Shaping a nanobody against ribosomal protein L17

The surface covered by this nanobody consists of two helices and a neighbouring strand on 50S ribosomal protein L17 from Armatimonas. All structures and binding outcomes described here come from computation, not measurement.

Target sequence: MRHRIGGRQFGLASDARIALLKGLLRSMIIYKKIETTEARAKEIQPMVEKLVTRAKDDSVHSRRIARAAIGGKSASDEDIVKELFTVIAPNFKDRPGGYTRMAHKSVRRGDGAPVVVLEFVND

Starting nanobody: QVQLVETGGGLVQTGGSLRLSCKASGRTSSIIDMGWFRQAPGKERDFVAKITIRFGIPTYADSVKGRFTISRDNASNMVYLLMNNLKPEDTAVYYCAAATRYIALLNPEDQFDYWGQGTQVTVSS

Numbering runs sequentially along each chain, without an antibody scheme. In the binder's first binding loop, CDR1, Ile32 and Asp33 meet target Tyr31. In CDR2, Arg54, Phe55 and Ile57 lie against the helices, while CDR3 forms backbone hydrogen bonds with target Glu35 on the strand.

1. Does the mutant with phenylalanine 55 to glutamate and isoleucine 103 to tyrosine hold the target more tightly? Seemingly not; its predicted grip loosens greatly, and no reliable pose emerges. Binder Phe55 normally rests against target Ile30, Asp79 and Glu83, so glutamate would bring a negative charge near two others. That repulsion is plausible, but replacing Ile103, beside target Glu35, may also matter.

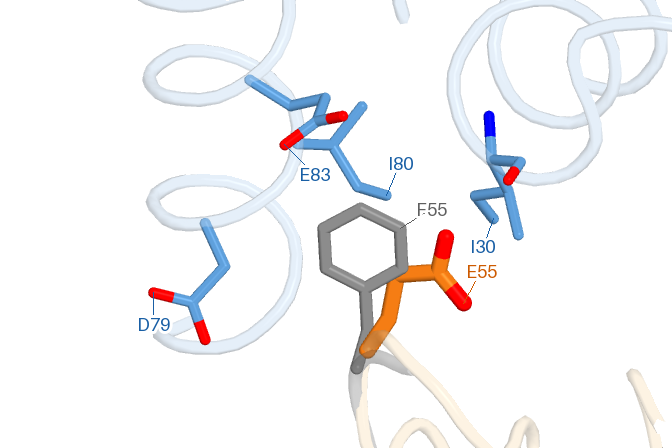
Phenylalanine 55 to glutamate on the earlier pose, with the old side chain gray, the new one orange, and target Ile30, Asp79, Ile80 and Glu83 blue. Only one of the repeated predictions is pictured each time, with dashes for its possible hydrogen bonds; the description keeps to bonds found in a majority of the models.

2. Is aspartate 33 to tyrosine with arginine 54 to serine a downgrade from the best design so far? Yes, a large predicted downgrade, with the binder's placement uncertain. Binder Asp33 had a hydrogen bond to target Tyr31, and Arg54 a salt bridge to target Glu83. Serine removes a positive charge near target Lys32, but any relief appears outweighed by the losses.

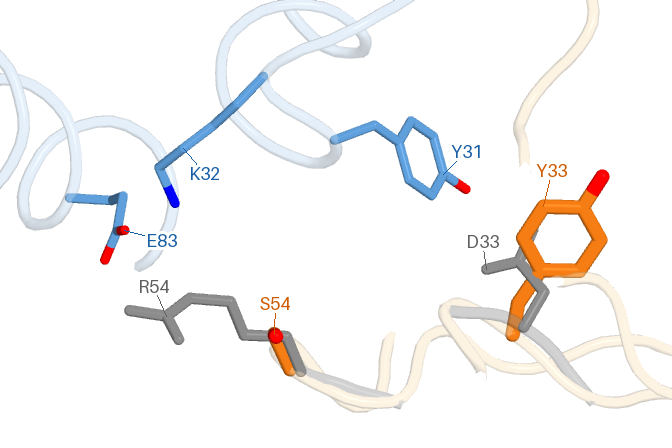
Arginine 54 to serine and aspartate 33 to tyrosine on the earlier pose, near target Tyr31, Lys32 and Glu83.

3. Where does aspartate 33 to methionine with phenylalanine 55 to tyrosine belong: stronger, weaker or unchanged? Much weaker, by prediction, with no convincing pose. Methionine cannot reproduce aspartate's hydrogen bond to target Tyr31, and tyrosine adds a hydroxyl to a ring already seated against the helices. Either could be responsible.

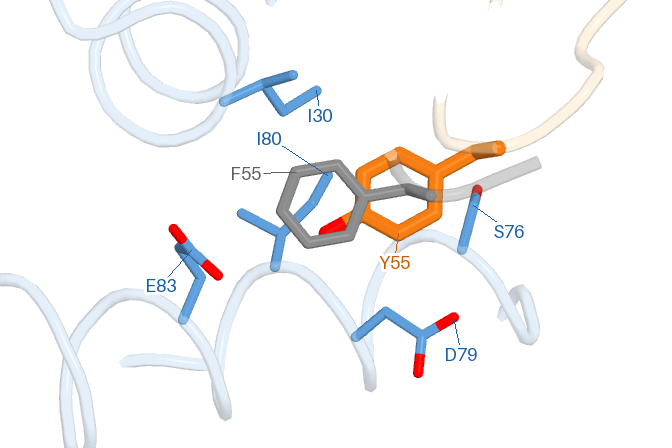
Phenylalanine 55 to tyrosine, near target Ile30, Asp79 and Glu83.

4. What do isoleucine 32 to phenylalanine and glutamine 111 to glycine do to affinity? They raise it in the model, and both are carried forward. The larger Phe32 reaches target Ile30 as well as Tyr31, while position 111 has no lasting contact before or after. The binder shifts, bringing Ile103 onto target Lys33 and Ile34 and costing Tyr102 its packing. Extra hydrophobic coverage may help, though glycine could also act through loop shape.

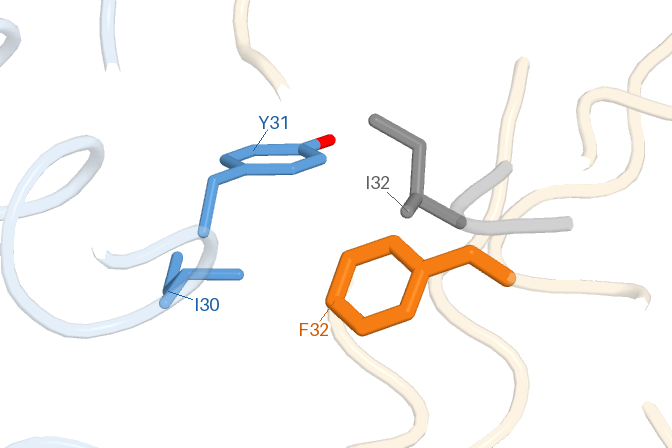
Isoleucine 32 to phenylalanine, beside target Ile30 and Tyr31.

5. Does the mutant with isoleucine 57 to methionine and leucine 106 to asparagine grip more tightly? Seemingly not; its modelled hold loosens. Met57 keeps the same target neighbours, Ile30, Ser76 and Ile80. Leu106, however, lay against target Glu35, Thr36 and Val115, whereas Asn106 only grazes target Arg40 in a shifted pose. Losing that packing is the likelier cost.

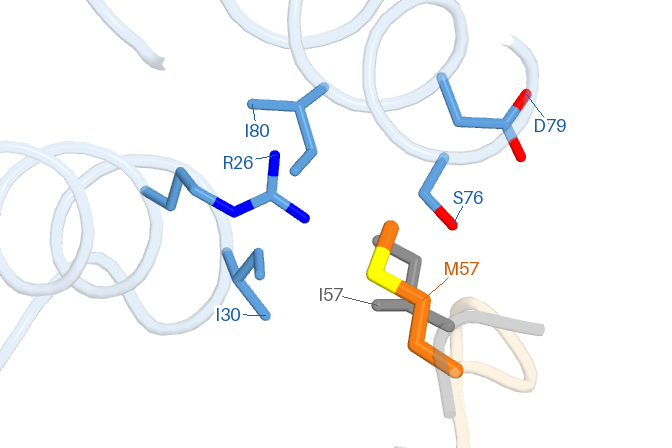
Isoleucine 57 to methionine, near target Ile30, Ser76 and Ile80.

6. Should threonine 52 to aspartate count as a downgrade? Yes, a severe one in the prediction, which finds no dependable pose. Binder Thr52 sits at the edge of target Ile30 and Tyr31. A charged group there probably gives up water without finding a compensating partner.

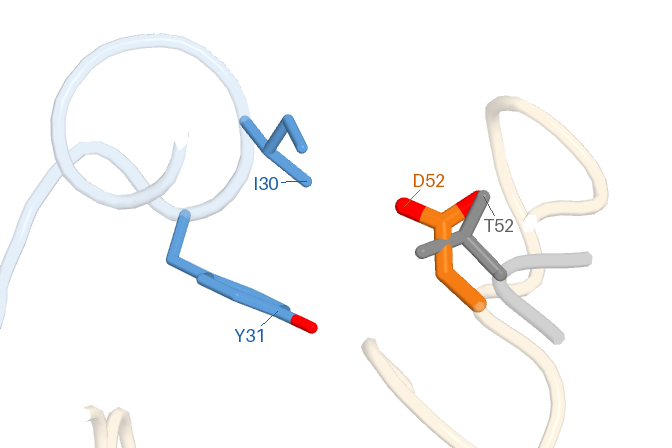
Threonine 52 to aspartate, beside target Ile30 and Tyr31.

7. Is the mutant with leucine 105 to methionine and leucine 106 to isoleucine stronger, weaker or unchanged? It is predicted to be far weaker. Met105 adds target Leu24, Ser27 and Ile34 to leucine's contact with Glu35. Ile106 stays on target Thr36 and Val115 but loses the hydrogen bond to Glu35, and binder Phe32 leaves target Ile30. These mixed changes do not readily explain so large a drop.

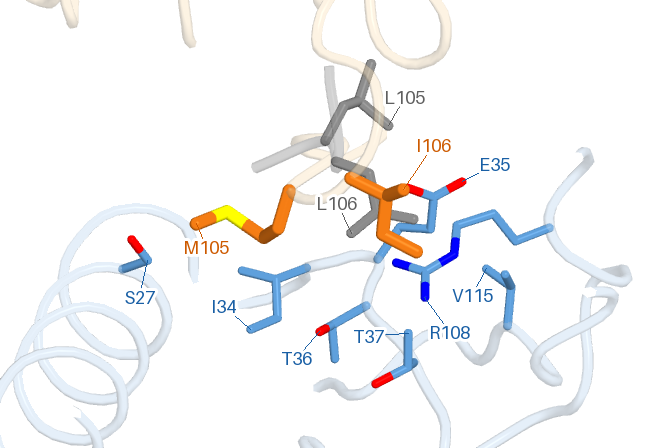
Leucine 105 to methionine and leucine 106 to isoleucine, near target Ile34, Glu35, Thr36 and Val115.

8. What does aspartate 33 to asparagine do to affinity? It sharply lowers the computed affinity and leaves the pose unresolved. Asparagine is nearly the same size but neutral, with one accepting oxygen exchanged for a donor group. This single replacement suggests that the carboxylate itself matters, perhaps for accepting the hydrogen bond from target Tyr31.

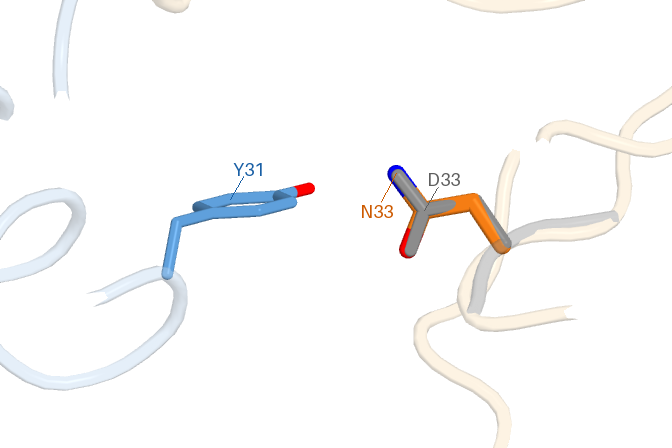
Aspartate 33 to asparagine on the earlier pose, beside target Tyr31.

9. Do phenylalanine 32 to leucine, phenylalanine 55 to tryptophan and alanine 104 to asparagine tighten the hold? Seemingly not; the predicted grip loosens. Trp55 covers more helix, but binder Ile57 loses target Ile30 and Ile80, and Leu32 only brushes target Tyr31. Asn104 still hydrogen bonds to target Glu35, yet lacks alanine's backbone pairing with Lys33 and Glu35 on the strand. Those losses may outweigh the larger ring.

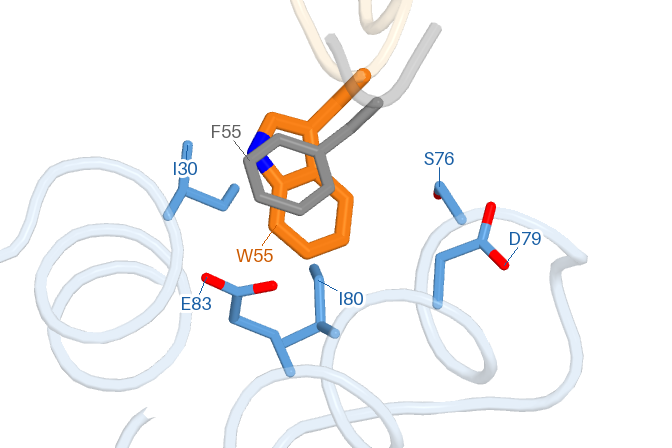
Phenylalanine 55 to tryptophan, near target Ile30, Asp79, Ile80 and Glu83.

10. Is threonine 52 to isoleucine a downgrade? No, a predicted upgrade, and it joins the best design so far. Isoleucine settles against target Ile30 and Tyr31, which threonine scarcely reached, although binder Ile57 gives up its contact with Ile30. Together with the aspartate result, this suggests that the patch prefers a nonpolar partner.

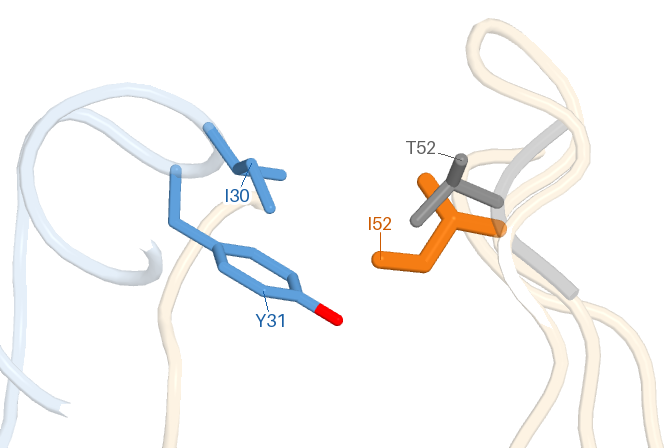
Threonine 52 to isoleucine, beside target Ile30 and Tyr31.

11. Do phenylalanine 32 to isoleucine, alanine 99 to glycine and leucine 105 to asparagine make binding stronger, weaker or unchanged? About unchanged in the model, so none is kept. Ile32 touches only target Tyr31, Asn105 trades target Glu35 for glancing contacts, and position 99 remains without a steady partner. As the pose shifts, binder Arg101 gains a salt bridge to target Glu35 and Tyr102 a hydrogen bond to target Ser27. These may offset lost Ile103 packing and the lost bond from binder Lys50 to target Tyr31.

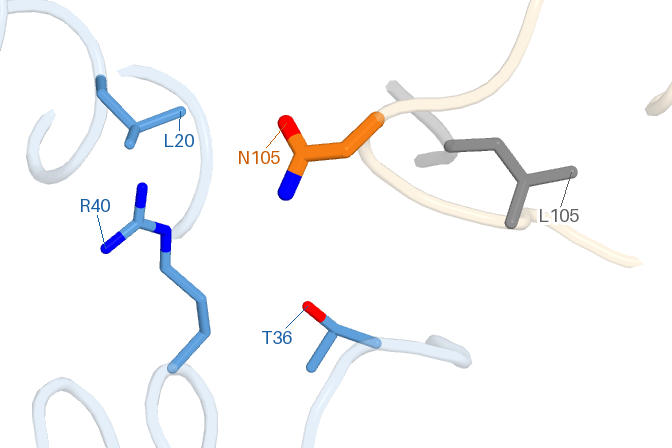
Leucine 105 to asparagine, with the old binder on the new pose, near target Leu20, Thr36 and Arg40.

12. What does leucine 105 to asparagine alone do to affinity? It lowers the predicted affinity. The side chain moves from target Glu35 to Arg40, and binder Arg101 and Tyr102 make the same gains as before, but Phe32 loses target Ile30. One or both of the previous mutant's other replacements apparently compensated for asparagine.

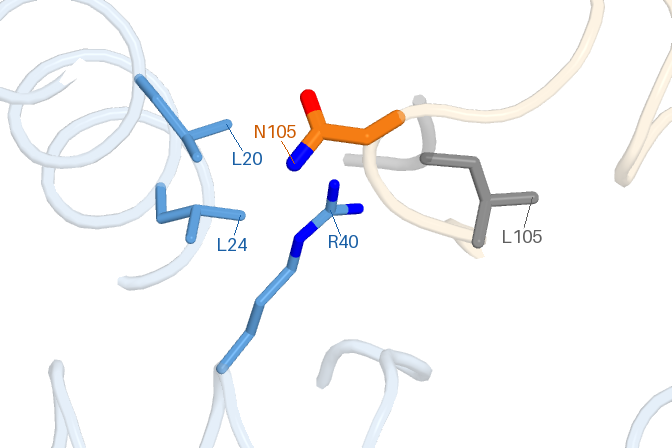
Leucine 105 to asparagine, with the old binder on the new pose, near target Leu20, Leu24 and Arg40.

13. Does the mutant with lysine 50 to phenylalanine and isoleucine 52 to tryptophan hold more tightly? Seemingly not; its computed grip is far looser, with no trustworthy pose. Phenylalanine cannot supply lysine's hydrogen bond to target Tyr31, and tryptophan may be too bulky for the space isoleucine fills.

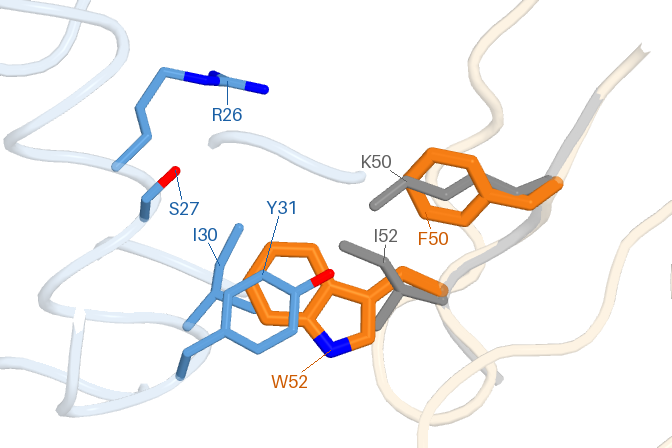
Lysine 50 to phenylalanine and isoleucine 52 to tryptophan on the earlier pose, near target Ile30 and Tyr31.

14. Is arginine 54 to tyrosine with isoleucine 103 to glutamate a downgrade? Yes, a large one by prediction, and the binder has no clear placement. The salt bridge to target Glu83 is again removed, while a charge replaces the hydrocarbon resting on target Lys33 and Ile34. The two effects cannot be separated.

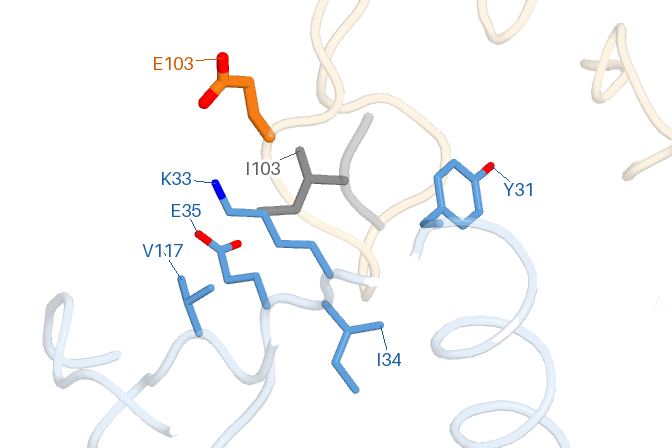
Isoleucine 103 to glutamate on the earlier pose, near target Lys33, Ile34 and Glu35.

15. Where do aspartate 33 to glutamate, phenylalanine 55 to leucine and isoleucine 57 to phenylalanine put the binder: stronger, weaker or unchanged? Much weaker in the model, with no settled pose. Each replacement preserves chemical class but alters shape. Glutamate may overreach target Tyr31, or the new hydrophobic pair may fit the helices poorly.

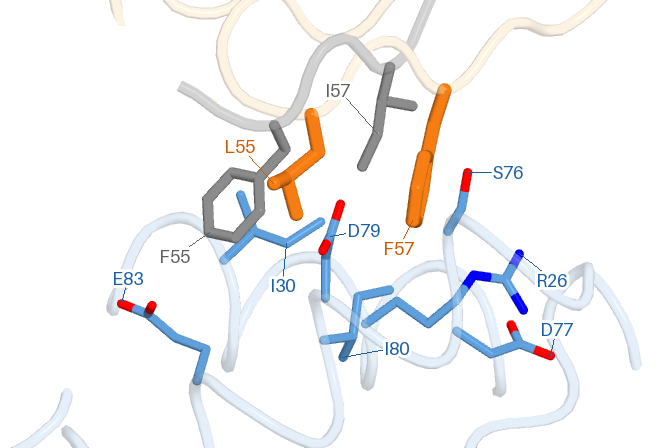
Phenylalanine 55 to leucine and isoleucine 57 to phenylalanine, near target Ile30, Ser76, Ile80 and Glu83.

16. What do phenylalanine 32 to isoleucine, leucine 105 to glycine and aspartate 110 to glutamate do to affinity? They raise the predicted affinity, and all are kept. Ile32 retains target Tyr31 but not Ile30, Gly105 lets go of target Glu35, and position 110 still has no steady contact. The binder shifts, so Arg101 pairs with target Glu35 and Tyr102 lies against target Ser27 and Tyr31, at the expense of contacts from Lys50 and Ile103. Glycine may ease this rearrangement, but no mutant isolates it.

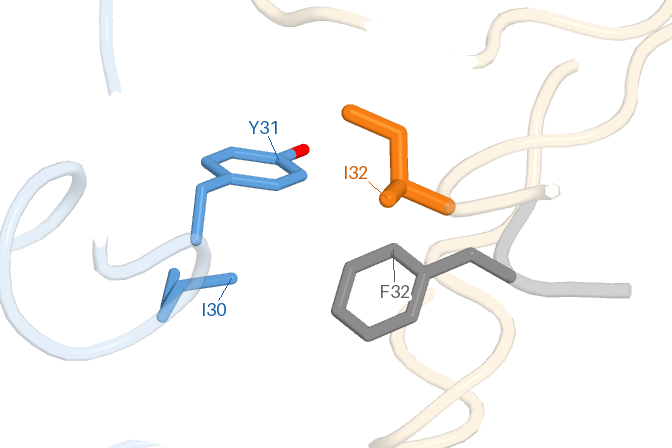
Phenylalanine 32 to isoleucine, beside target Ile30 and Tyr31.

17. Do isoleucine 32 to tyrosine, tyrosine 102 to leucine and glycine 111 to glutamine tighten the grip? Seemingly not; the modelled hold weakens greatly. Binder Tyr102 had hydrogen bonds to target Ser27 and the Glu35 backbone and leaned on Tyr31 and Ile34, of which leucine keeps only Tyr31. Binder Tyr32 makes no lasting contact, and Gln111 merely skims target Tyr31. The losses at 102 and 32 probably both contribute.

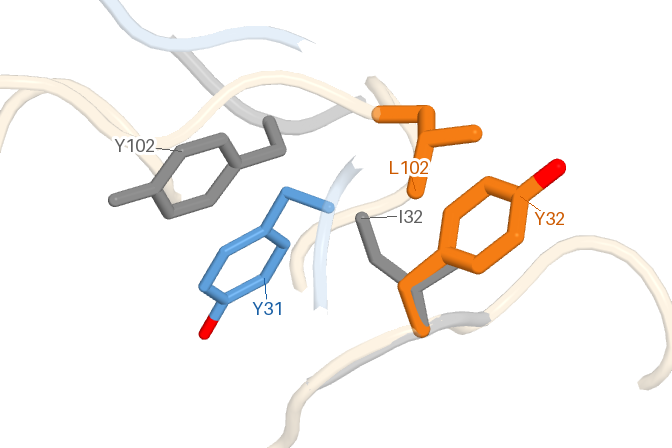
Tyrosine 102 to leucine and isoleucine 32 to tyrosine, with the old binder on the new pose, near target Tyr31.

The best design overall is mutant 16, predicted to bind far better than the start, with a confidently modelled interface. It carries Ile52, Gly105, Glu110 and Gly111, with position 32 back to isoleucine.

Final nanobody: QVQLVETGGGLVQTGGSLRLSCKASGRTSSIIDMGWFRQAPGKERDFVAKIIIRFGIPTYADSVKGRFTISRDNASNMVYLLMNNLKPEDTAVYYCAAATRYIAGLNPEEGFDYWGQGTQVTVSS

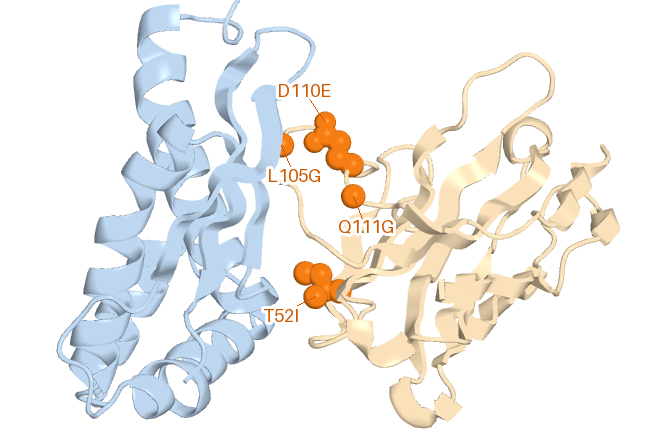
The final complex, with the target pale blue, the binder pale orange and side chains that differ from the start as orange spheres.

The predictions favor a binder that surrounds target Ile30 and Tyr31 with hydrophobic side chains at 32 and 52 and offers Tyr31 an aspartate at 33. Along the helices, they favor keeping Phe55 and Ile57 for packing and Arg54 opposite target Glu83. In CDR3, the preferred arrangement has Arg101 pairing with target Glu35, Tyr102 bonding to target Ser27, and the backbones of Tyr102 and Ala104 holding the strand, possibly helped by glycines at 105 and 111. Single replacements argue against asparagine at 33, aspartate at 52 and, with Phe32 present, asparagine at 105. Combined replacements warn, less certainly, against acids at 55 or 103, bulky rings at 50 and 52, and assuming that a chemically similar side chain will fit.